# Fitting a minibinder to a DUF2283 protein

The target is a DUF2283 domain-containing protein from the DPANN group of archaea. Its site spans several β-strands and their adjoining loops, mixing hydrophobic and charged side chains.

Target sequence: MKTKNLIYNGIGKGVWNYDLKHDILLLKVKNLLYEKSVDIDDYTIHFDPGGLTMGLEIEDASKVLDVSKEALRQISFFRYDILIKGGRIQIKILLLTKSRNKELKLQQDIERVLEQEQTALEVSCSTK

The binder has 64 residues and meets the site with two helices joined by a loop.

Starting binder: NKEELEEELKREFPRDLERIRKDLEEFLEEAGFKSKKFFEFLLRRYTKRATELYKEILEEIRRQ

Computed backbone of the complex, before any changes:
Amino acid sequence: MKTKNLIYNGIGKGVWNYDLKHDILLLKVKNLLYEKSVDIDDYTIHFDPGGLTMGLEIEDASKVLDVSKEALRQISFFRYDILIKGGRIQIKILLLTKSRNKELKLQQDIERVLEQEQTALEVSCSTK
Amino acid sequence: NKEELEEELKREFPRDLERIRKDLEEFLEEAGFKSKKFFEFLLRRYTKRATELYKEILEEIRRQ
């Protein structure tokens, strides 16, 4: 049985920031509190006090997403989904960006095994 | 030359740290969320990354 938690901040109520010099992409759900962070490879998931993810941070983002740094400066839409179930975490990322006046669609689907059990959780966040 | 590049890097690093702080403050303000705990976590993370980059560039200059 899947447990779904949807973060609904109105359609498109996520924000993002890309630090080109340091190659860090930060995605955040608006208006959620912060409690703690968990690192999984090059991903950092930020959680609120209730266990909902309120942010996603990607280090070495151009390498991890296999895209130019310049494309990460022109994101027009993002969505991420995080599912935690049965000791596994799945991170799905969709980005729409422009590179040389051409729209580029980026998708990532990452799955890892967690050492400790977590409450099942599914969260999505998209652009403002 | 080598000394000029190193002096420019040393001048740029503190400005980079201030830019990081300003950018993070603006981002969290835009996100409608003002947690000192989150800001301090992000600032430490970004500062660590910036310091690593500074050291890499400095080593590259010294190697020429």

All structures and binding changes here come from computer predictions, with nothing measured in a laboratory. Each trial mutates the parent sequence, meaning the best binder so far, and is judged against it. Residues belong to the binder unless marked as the target's.

## The target's strands and the binder's loop

Problem 1. What would you expect E30→L + F41→L + L42→K + Y46→K to do to binding strength?

Solution. Probably weaken it greatly, as no reliable complex is predicted. In the parent, L42 rests on target L26 and Y46 on target D19 and I24, so the lysines may put charge where a hydrophobic surface is needed. E30 also gives up the charge that pairs with target K128.

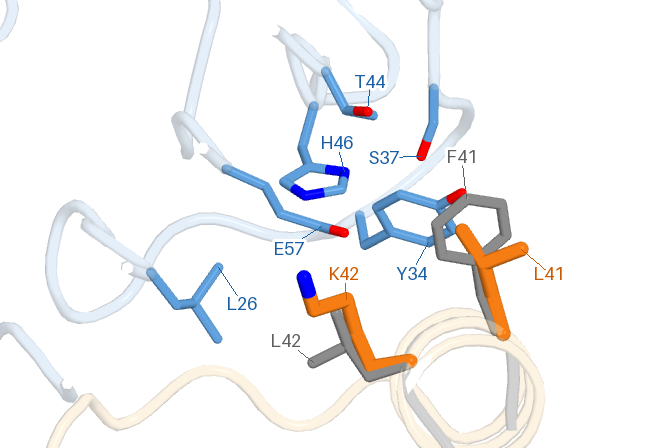
L42→K and F41→L overlaid on the parent pose, with old side chains gray, new ones orange, and target residues including L26, S37 and H46 blue. The close-ups each come from a single predicted structure, whose polar contacts are dashed; the text follows the consensus of the predictions, so the two can differ.

Problem 2. Does A31→M + F38→L improve predicted affinity?

Solution. No, it drops sharply, and the binder's placement becomes uncertain. A31 lies against target K28 and shares a backbone hydrogen bond with target N31, perhaps leaving little room for methionine. Leucine may also fit poorly where F38 meets target K28, Y34, H46 and M54.

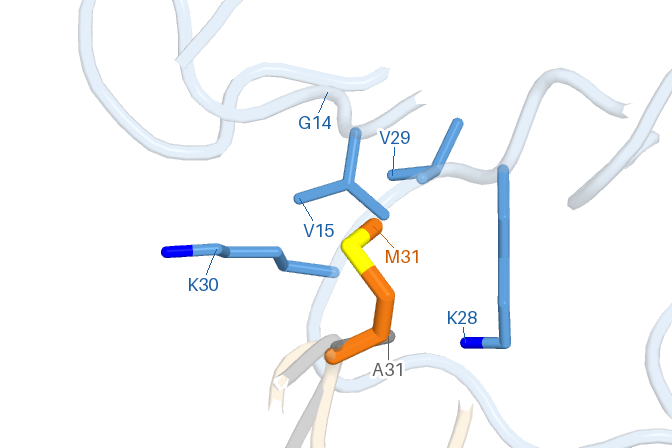
A31→M overlaid on the parent pose near target V15, K28 and K30.

Problem 3. Would swapping the parent sequence for the F33→Y + R49→Q variant improve the design?

Solution. No, it is a large predicted setback, with no settled binding mode. F33 nestles among target K28, L32, L33 and Y34, where an added hydroxyl may be awkward. Glutamine cannot reproduce the salt bridge from R49 to target D60.

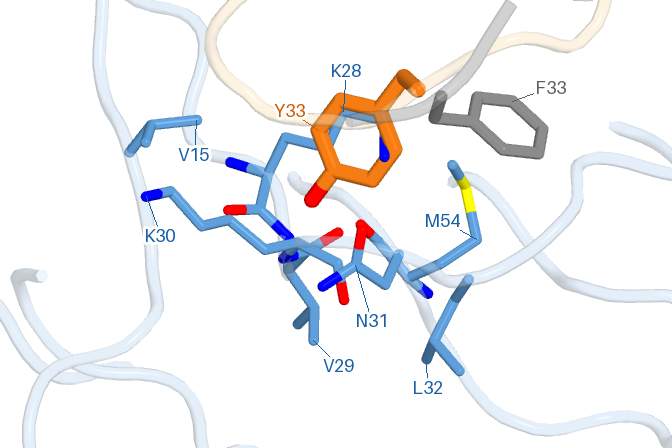
F33→Y overlaid on the parent pose near target K28, N31 and L32.

Problem 4. How would you expect F33→D + F38→M to affect binding, if at all?

Solution. It is predicted to strengthen it. D33 trades the ring's broad contacts for a salt bridge with target K28, while flexible M38 retains contact with target K28, Y34, H46 and M54. The new charge pair plausibly outweighs the loss of K37's hydrogen bond to the backbone of target E35, though neither mutation is tested alone. Both carry forward.

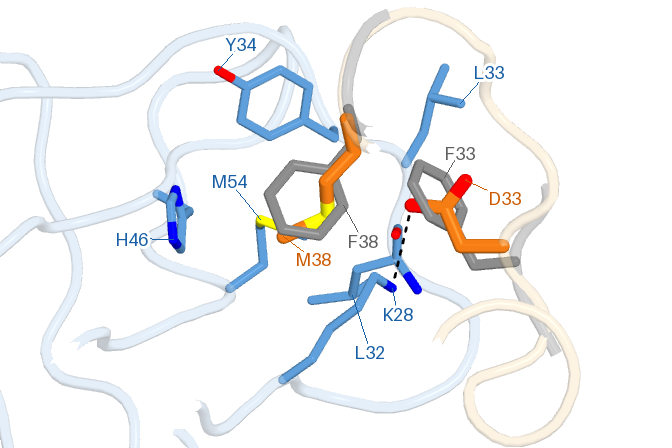
F33→D and F38→M with target K28, Y34, H46 and M54.

## Contacts along both helices

Problem 5. Can you tell whether R19→K + F41→E raises predicted affinity?

Solution. It falls steeply, leaving no dependable pose. In the parent, R19 pairs with target D19, and F41 covers target S37, T44 and H46. Lysine preserves the charge, but glutamate replaces a broad ring with an acid near target E57, a likely mismatch.

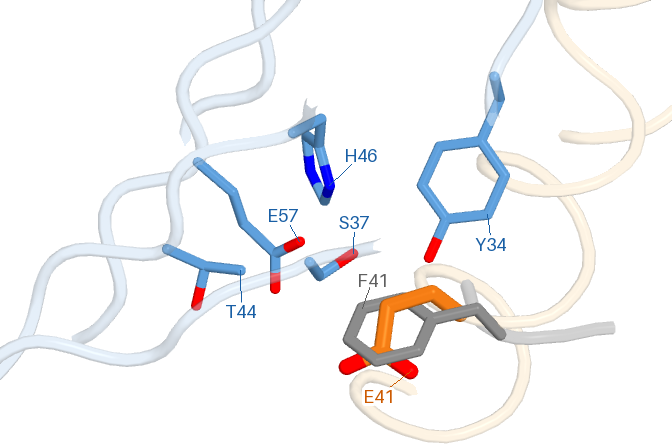
F41→E overlaid on the parent pose near target S37, T44, H46 and E57.

Problem 6. Would F27→Y + E30→N + K37→R + R49→A make a better design?

Solution. No, the prediction is far worse, and the complex is unresolved. F27 spreads across target V15, W16, N17, L26 and K28, where even a hydroxyl might disturb the fit. Alanine removes R49's salt bridges to target E59 and D60. The four effects cannot be separated.

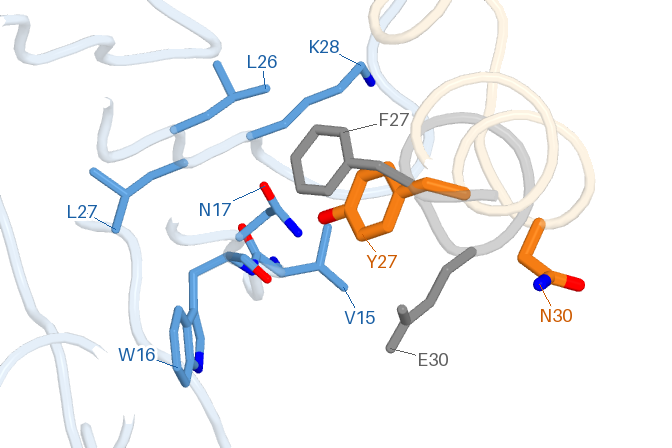
F27→Y and E30→N overlaid on the parent pose near target V15, W16, N17 and L26.

Problem 7. What do you expect D33→Y + M38→I to do to binding?

Solution. Probably weaken it severely; no convincing pose is computed. Tyrosine cannot keep D33's salt bridge to target K28, and β-branched isoleucine may be unable to follow methionine's path between target Y34, H46 and M54.

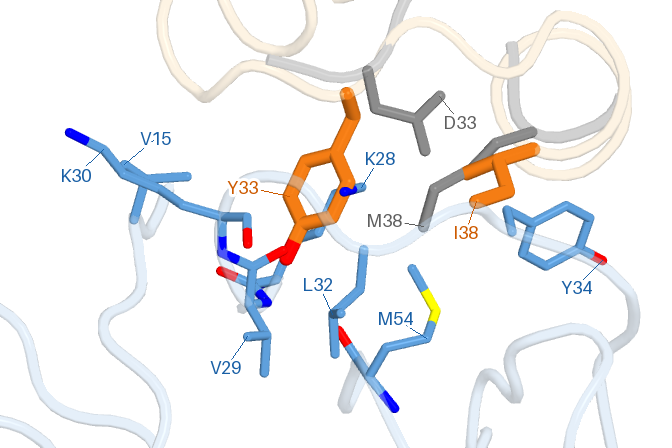
M38→I and D33→Y overlaid on the parent pose near target K28, Y34 and M54.

Problem 8. Does modelled affinity improve with D16→K + S35→L?

Solution. No, it drops heavily, and the docking becomes unreliable. D16 forms a salt bridge with target K21 and a hydrogen bond with target H22, so lysine probably turns attraction into repulsion. S35 only grazes target L33 and Y34, leaving leucine's part unclear.

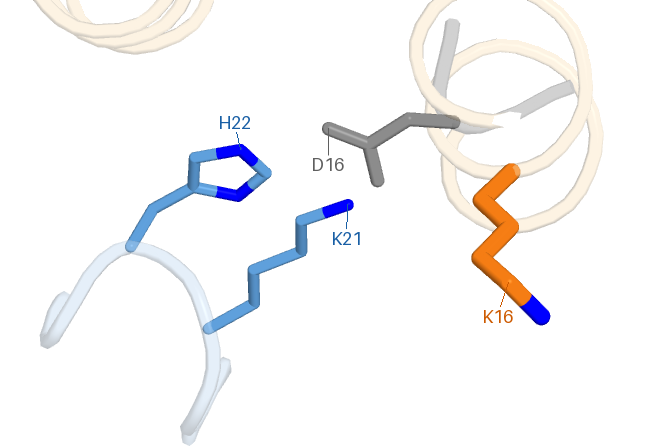
D16→K overlaid on the parent pose beside target K21 and H22.

Problem 9. Would adopting L28→I + M38→R improve on the parent sequence?

Solution. No, it is a major computed setback, without a trustworthy complex. Arginine would bring positive charge into the partly hydrophobic hollow that M38 fills beside target K28. L28 touches that same lysine, and isoleucine may alter its fit.

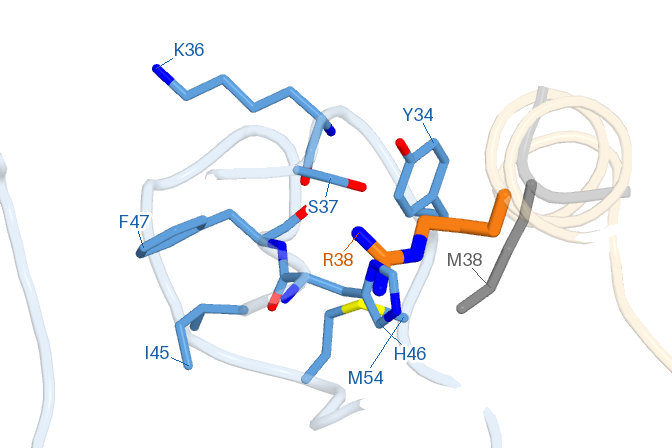
M38→R overlaid on the parent pose near target Y34, H46 and M54.

## The face of the second helix

Problem 10. What effect on binding would you predict for F41→V + R49→A?

Solution. Probably a large weakening, with the predicted placement left in doubt. Both mutations shorten interface side chains. Valine is unlikely to cover target S37, T44 and H46 as F41 does, and alanine lacks R49's reach toward target H22, I24, E59 and D60.

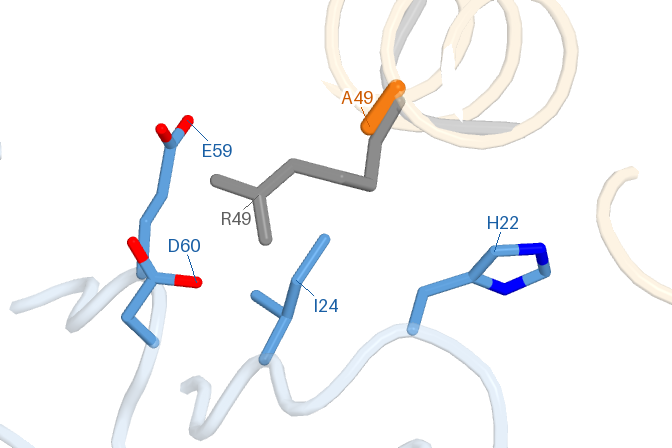
R49→A overlaid on the parent pose near target H22, I24, E59 and D60.

Problem 11. Is predicted affinity higher with K37→R + L42→R?

Solution. No, it is much lower, and no clear pose emerges. Position 37 keeps the charge that attracts target E35, making the arginine facing hydrophobic target L26 the likelier problem. Trial 1 also puts a charge at position 42, with a similar result.

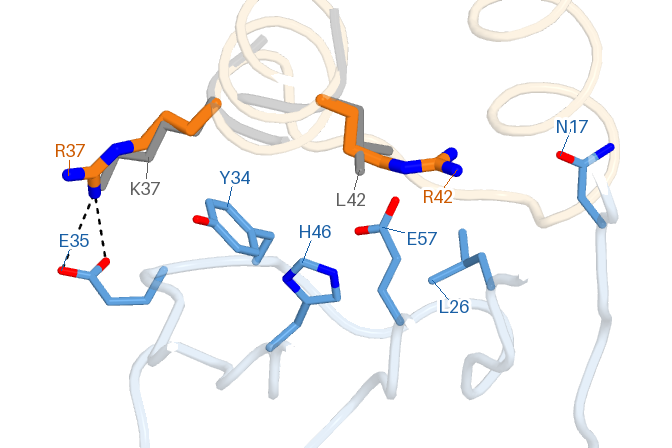
L42→R and K37→R with target L26, Y34 and E35.

Problem 12. Would the A31→N + Y46→M variant be a step forward?

Solution. No, it is a long step back in the prediction, with no secure docking. Asparagine may crowd A31's close approach to target K28 and N31. Methionine lacks the flat ring that Y46 lays against target D19 and I24.

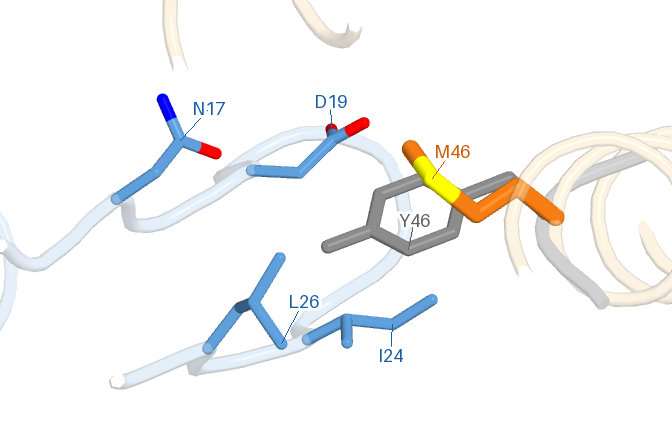
Y46→M overlaid on the parent pose near target D19, I24 and L26.

Problem 13. How do you expect binding to respond to K36→Q + Y46→I?

Solution. It is predicted to weaken greatly, and the pose is uncertain. K36 has no consistent target contact, so suspicion falls on Y46. Together with trial 12, this suggests that hydrophobicity alone cannot replace tyrosine over target D19 and I24.

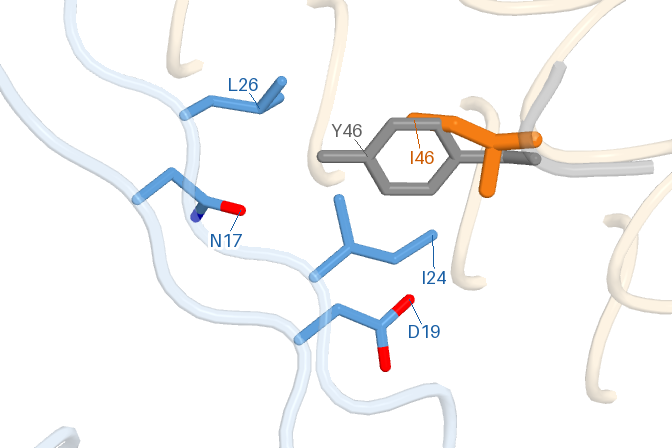
Y46→I with target N17, D19, I24 and L26.

Problem 14. Does K37→E + R49→K improve computed affinity?

Solution. No, it holds about steady, and the parent sequence stays. E37 still leans on target Y34, and K49 on target H22 and I24, but the salt bridges to target E35, E59 and D60 disappear. Packing may matter more here than those charge pairs.

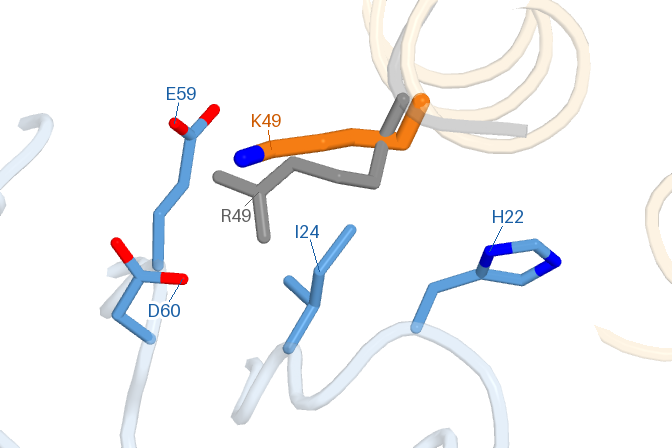
R49→K with target H22, I24, E59 and D60.

## The target's loops and neighbouring strands

Problem 15. Would replacing the parent sequence with the D23→E + L53→D variant help?

Solution. Yes, it is a predicted improvement. L53 touches target K21, whereas D53 contacts and hydrogen-bonds to target H22, a plausible gain on this polar loop. E23, however, approaches the like charge of target D19, and D16 loses its salt bridge to target K21, so the contacts explain the result only partly. Both mutations carry forward.

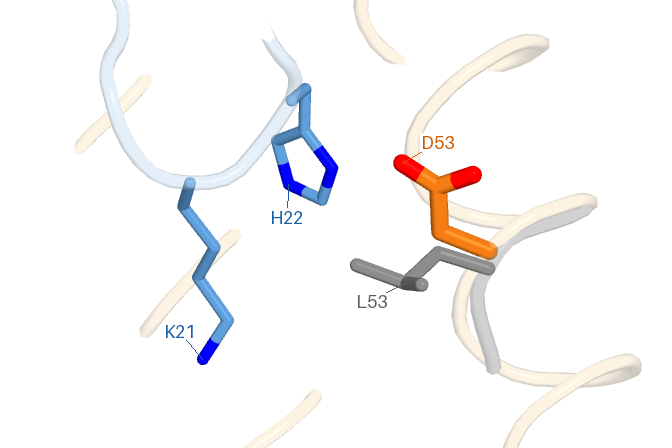
L53→D with target K21 and H22.

Problem 16. What would you expect K10→R + K34→P + K37→E + R49→K to do to binding strength?

Solution. The prediction is that it strengthens. P34 and D33 gain contact with target L33, and Y54 with target K21 and H22, while F41 loses contact with target Y34. E37 still touches target Y34, K49 keeps target I24 and a salt bridge to target D60, and R10 has no lasting partner.

Since the mutations at 37 and 49 are neutral together in trial 14, proline shaping the loop is a reasonable but unproven explanation. All four carry forward.

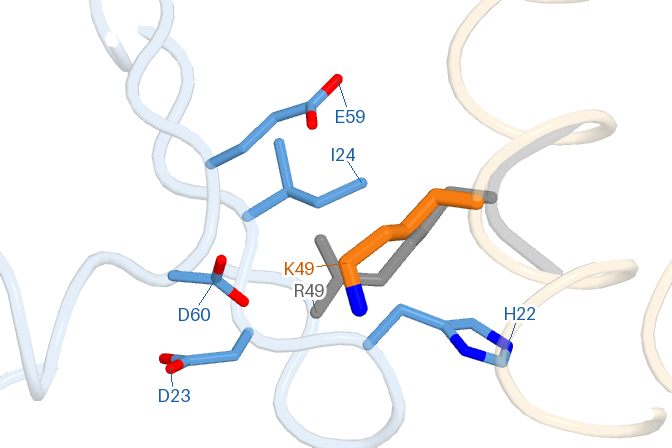
R49→K with target H22, I24, E59 and D60.

Problem 17. Does E37→R + Y46→E increase predicted affinity?

Solution. No, it drops markedly, with no credible pose. Position 37, against target Y34, has already accepted either charge. The stronger suspect is glutamate at 46, which removes the ring from target I24 and puts an acid beside target D19.

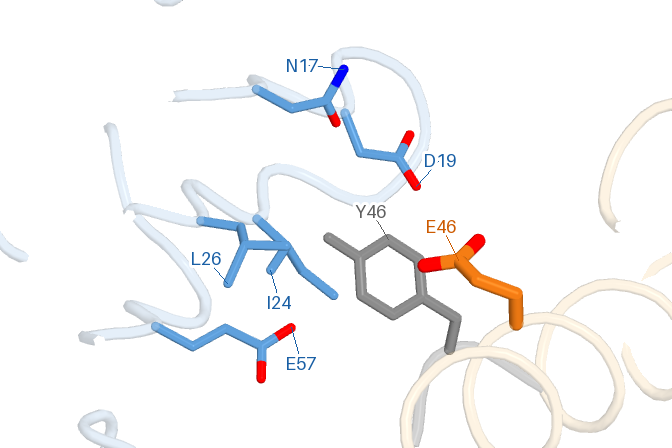
Y46→E with target D19, I24, L26 and E57.

Problem 18. Would switching to R19→Y + Y54→E improve the design?

Solution. No, it is a large predicted setback. R19's salt bridge to target D19 disappears, as do Y54's hydrogen bond to target K21 and its packing against target K21 and H22. Neither replacement finds a stable partner. D16 takes over from E12 in pairing with target K21, apparently without making up the loss.

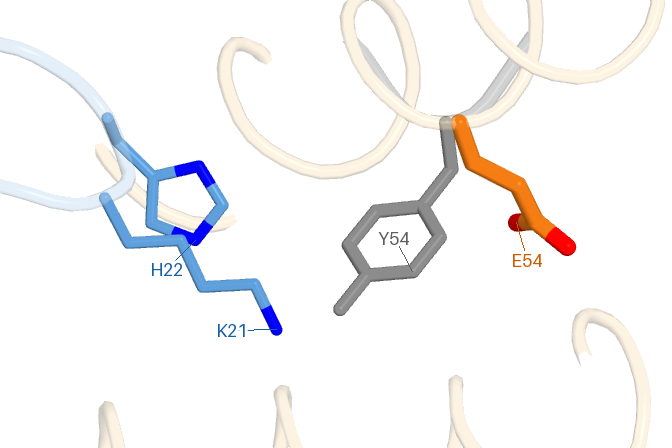
Y54→E with target K21 and H22.

Problem 19. What change in binding would you expect from F27→M + E30→L + M38→Q + K49→R?

Solution. Probably a severe weakening, with no well-defined complex predicted. Arginine at 49 is tolerated in earlier parents, so the cause more likely lies elsewhere. Methionine removes F27's ring from the target's strands, leucine changes E30's contact with target V15, and glutamine puts a polar amide beside target M54.

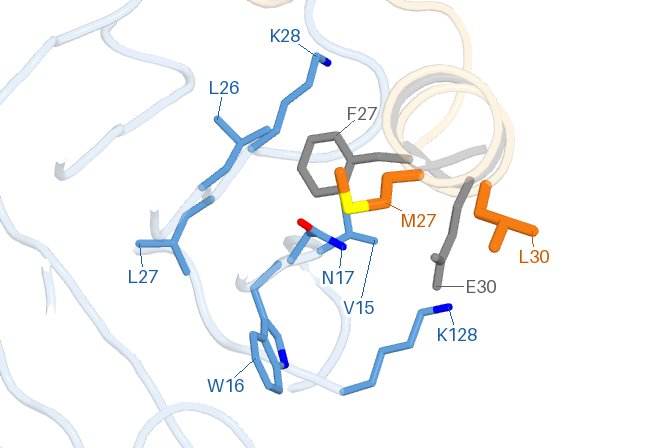
F27→M and E30→L overlaid on the parent pose near target V15, W16, L26 and K128.

## The whole interface

The best design comes from trial 16 and is predicted to bind far better than the starting binder. It carries K10→R + D23→E + F33→D + K34→P + K37→E + F38→M + R49→K + L53→D.

Final binder: NKEELEEELRREFPRDLERIRKELEEFLEEAGDPSKEMFEFLLRRYTKKATEDYKEILEEIRRQ

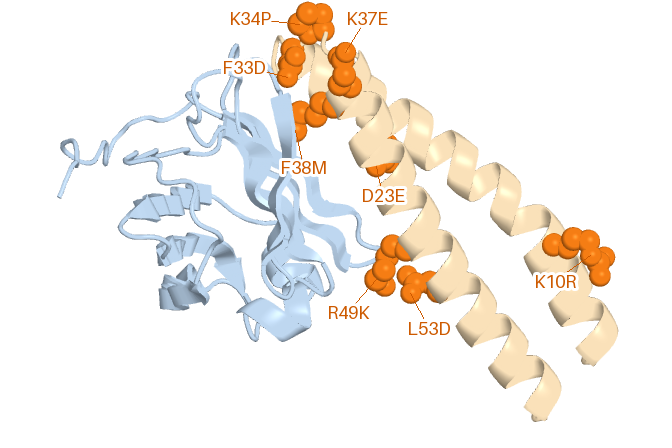
The final complex, with the target pale blue, the binder pale orange and side chains that differ from the start as orange spheres.

Because every trial combines mutations, preferences at single positions are inferences. The predictions favor an aromatic and hydrophobic center: F27 across target V15, W16, N17 and L26, F41 on target T44 and H46, L42 on target L26, and Y46 on target D19 and I24. Methionine or phenylalanine fits position 38, and small alanine suits position 31.

Around that center, they favor acids at 33 for target K28 and at 16 and 53 for target H22, with P34 beside target L33, R19 paired with target D19, and Y54 against target K21 and H22. R45 bridges to target D39 and E59, though no trial tests it. Position 37 accepts lysine or glutamate, and position 49 arginine or lysine.

The predictions argue against charges at 38, 41, 42 or 46, smaller replacements for the rings at 27, 41 and 46, extra bulk at 31, tyrosine at 33, and a positive charge at 16 facing target K21.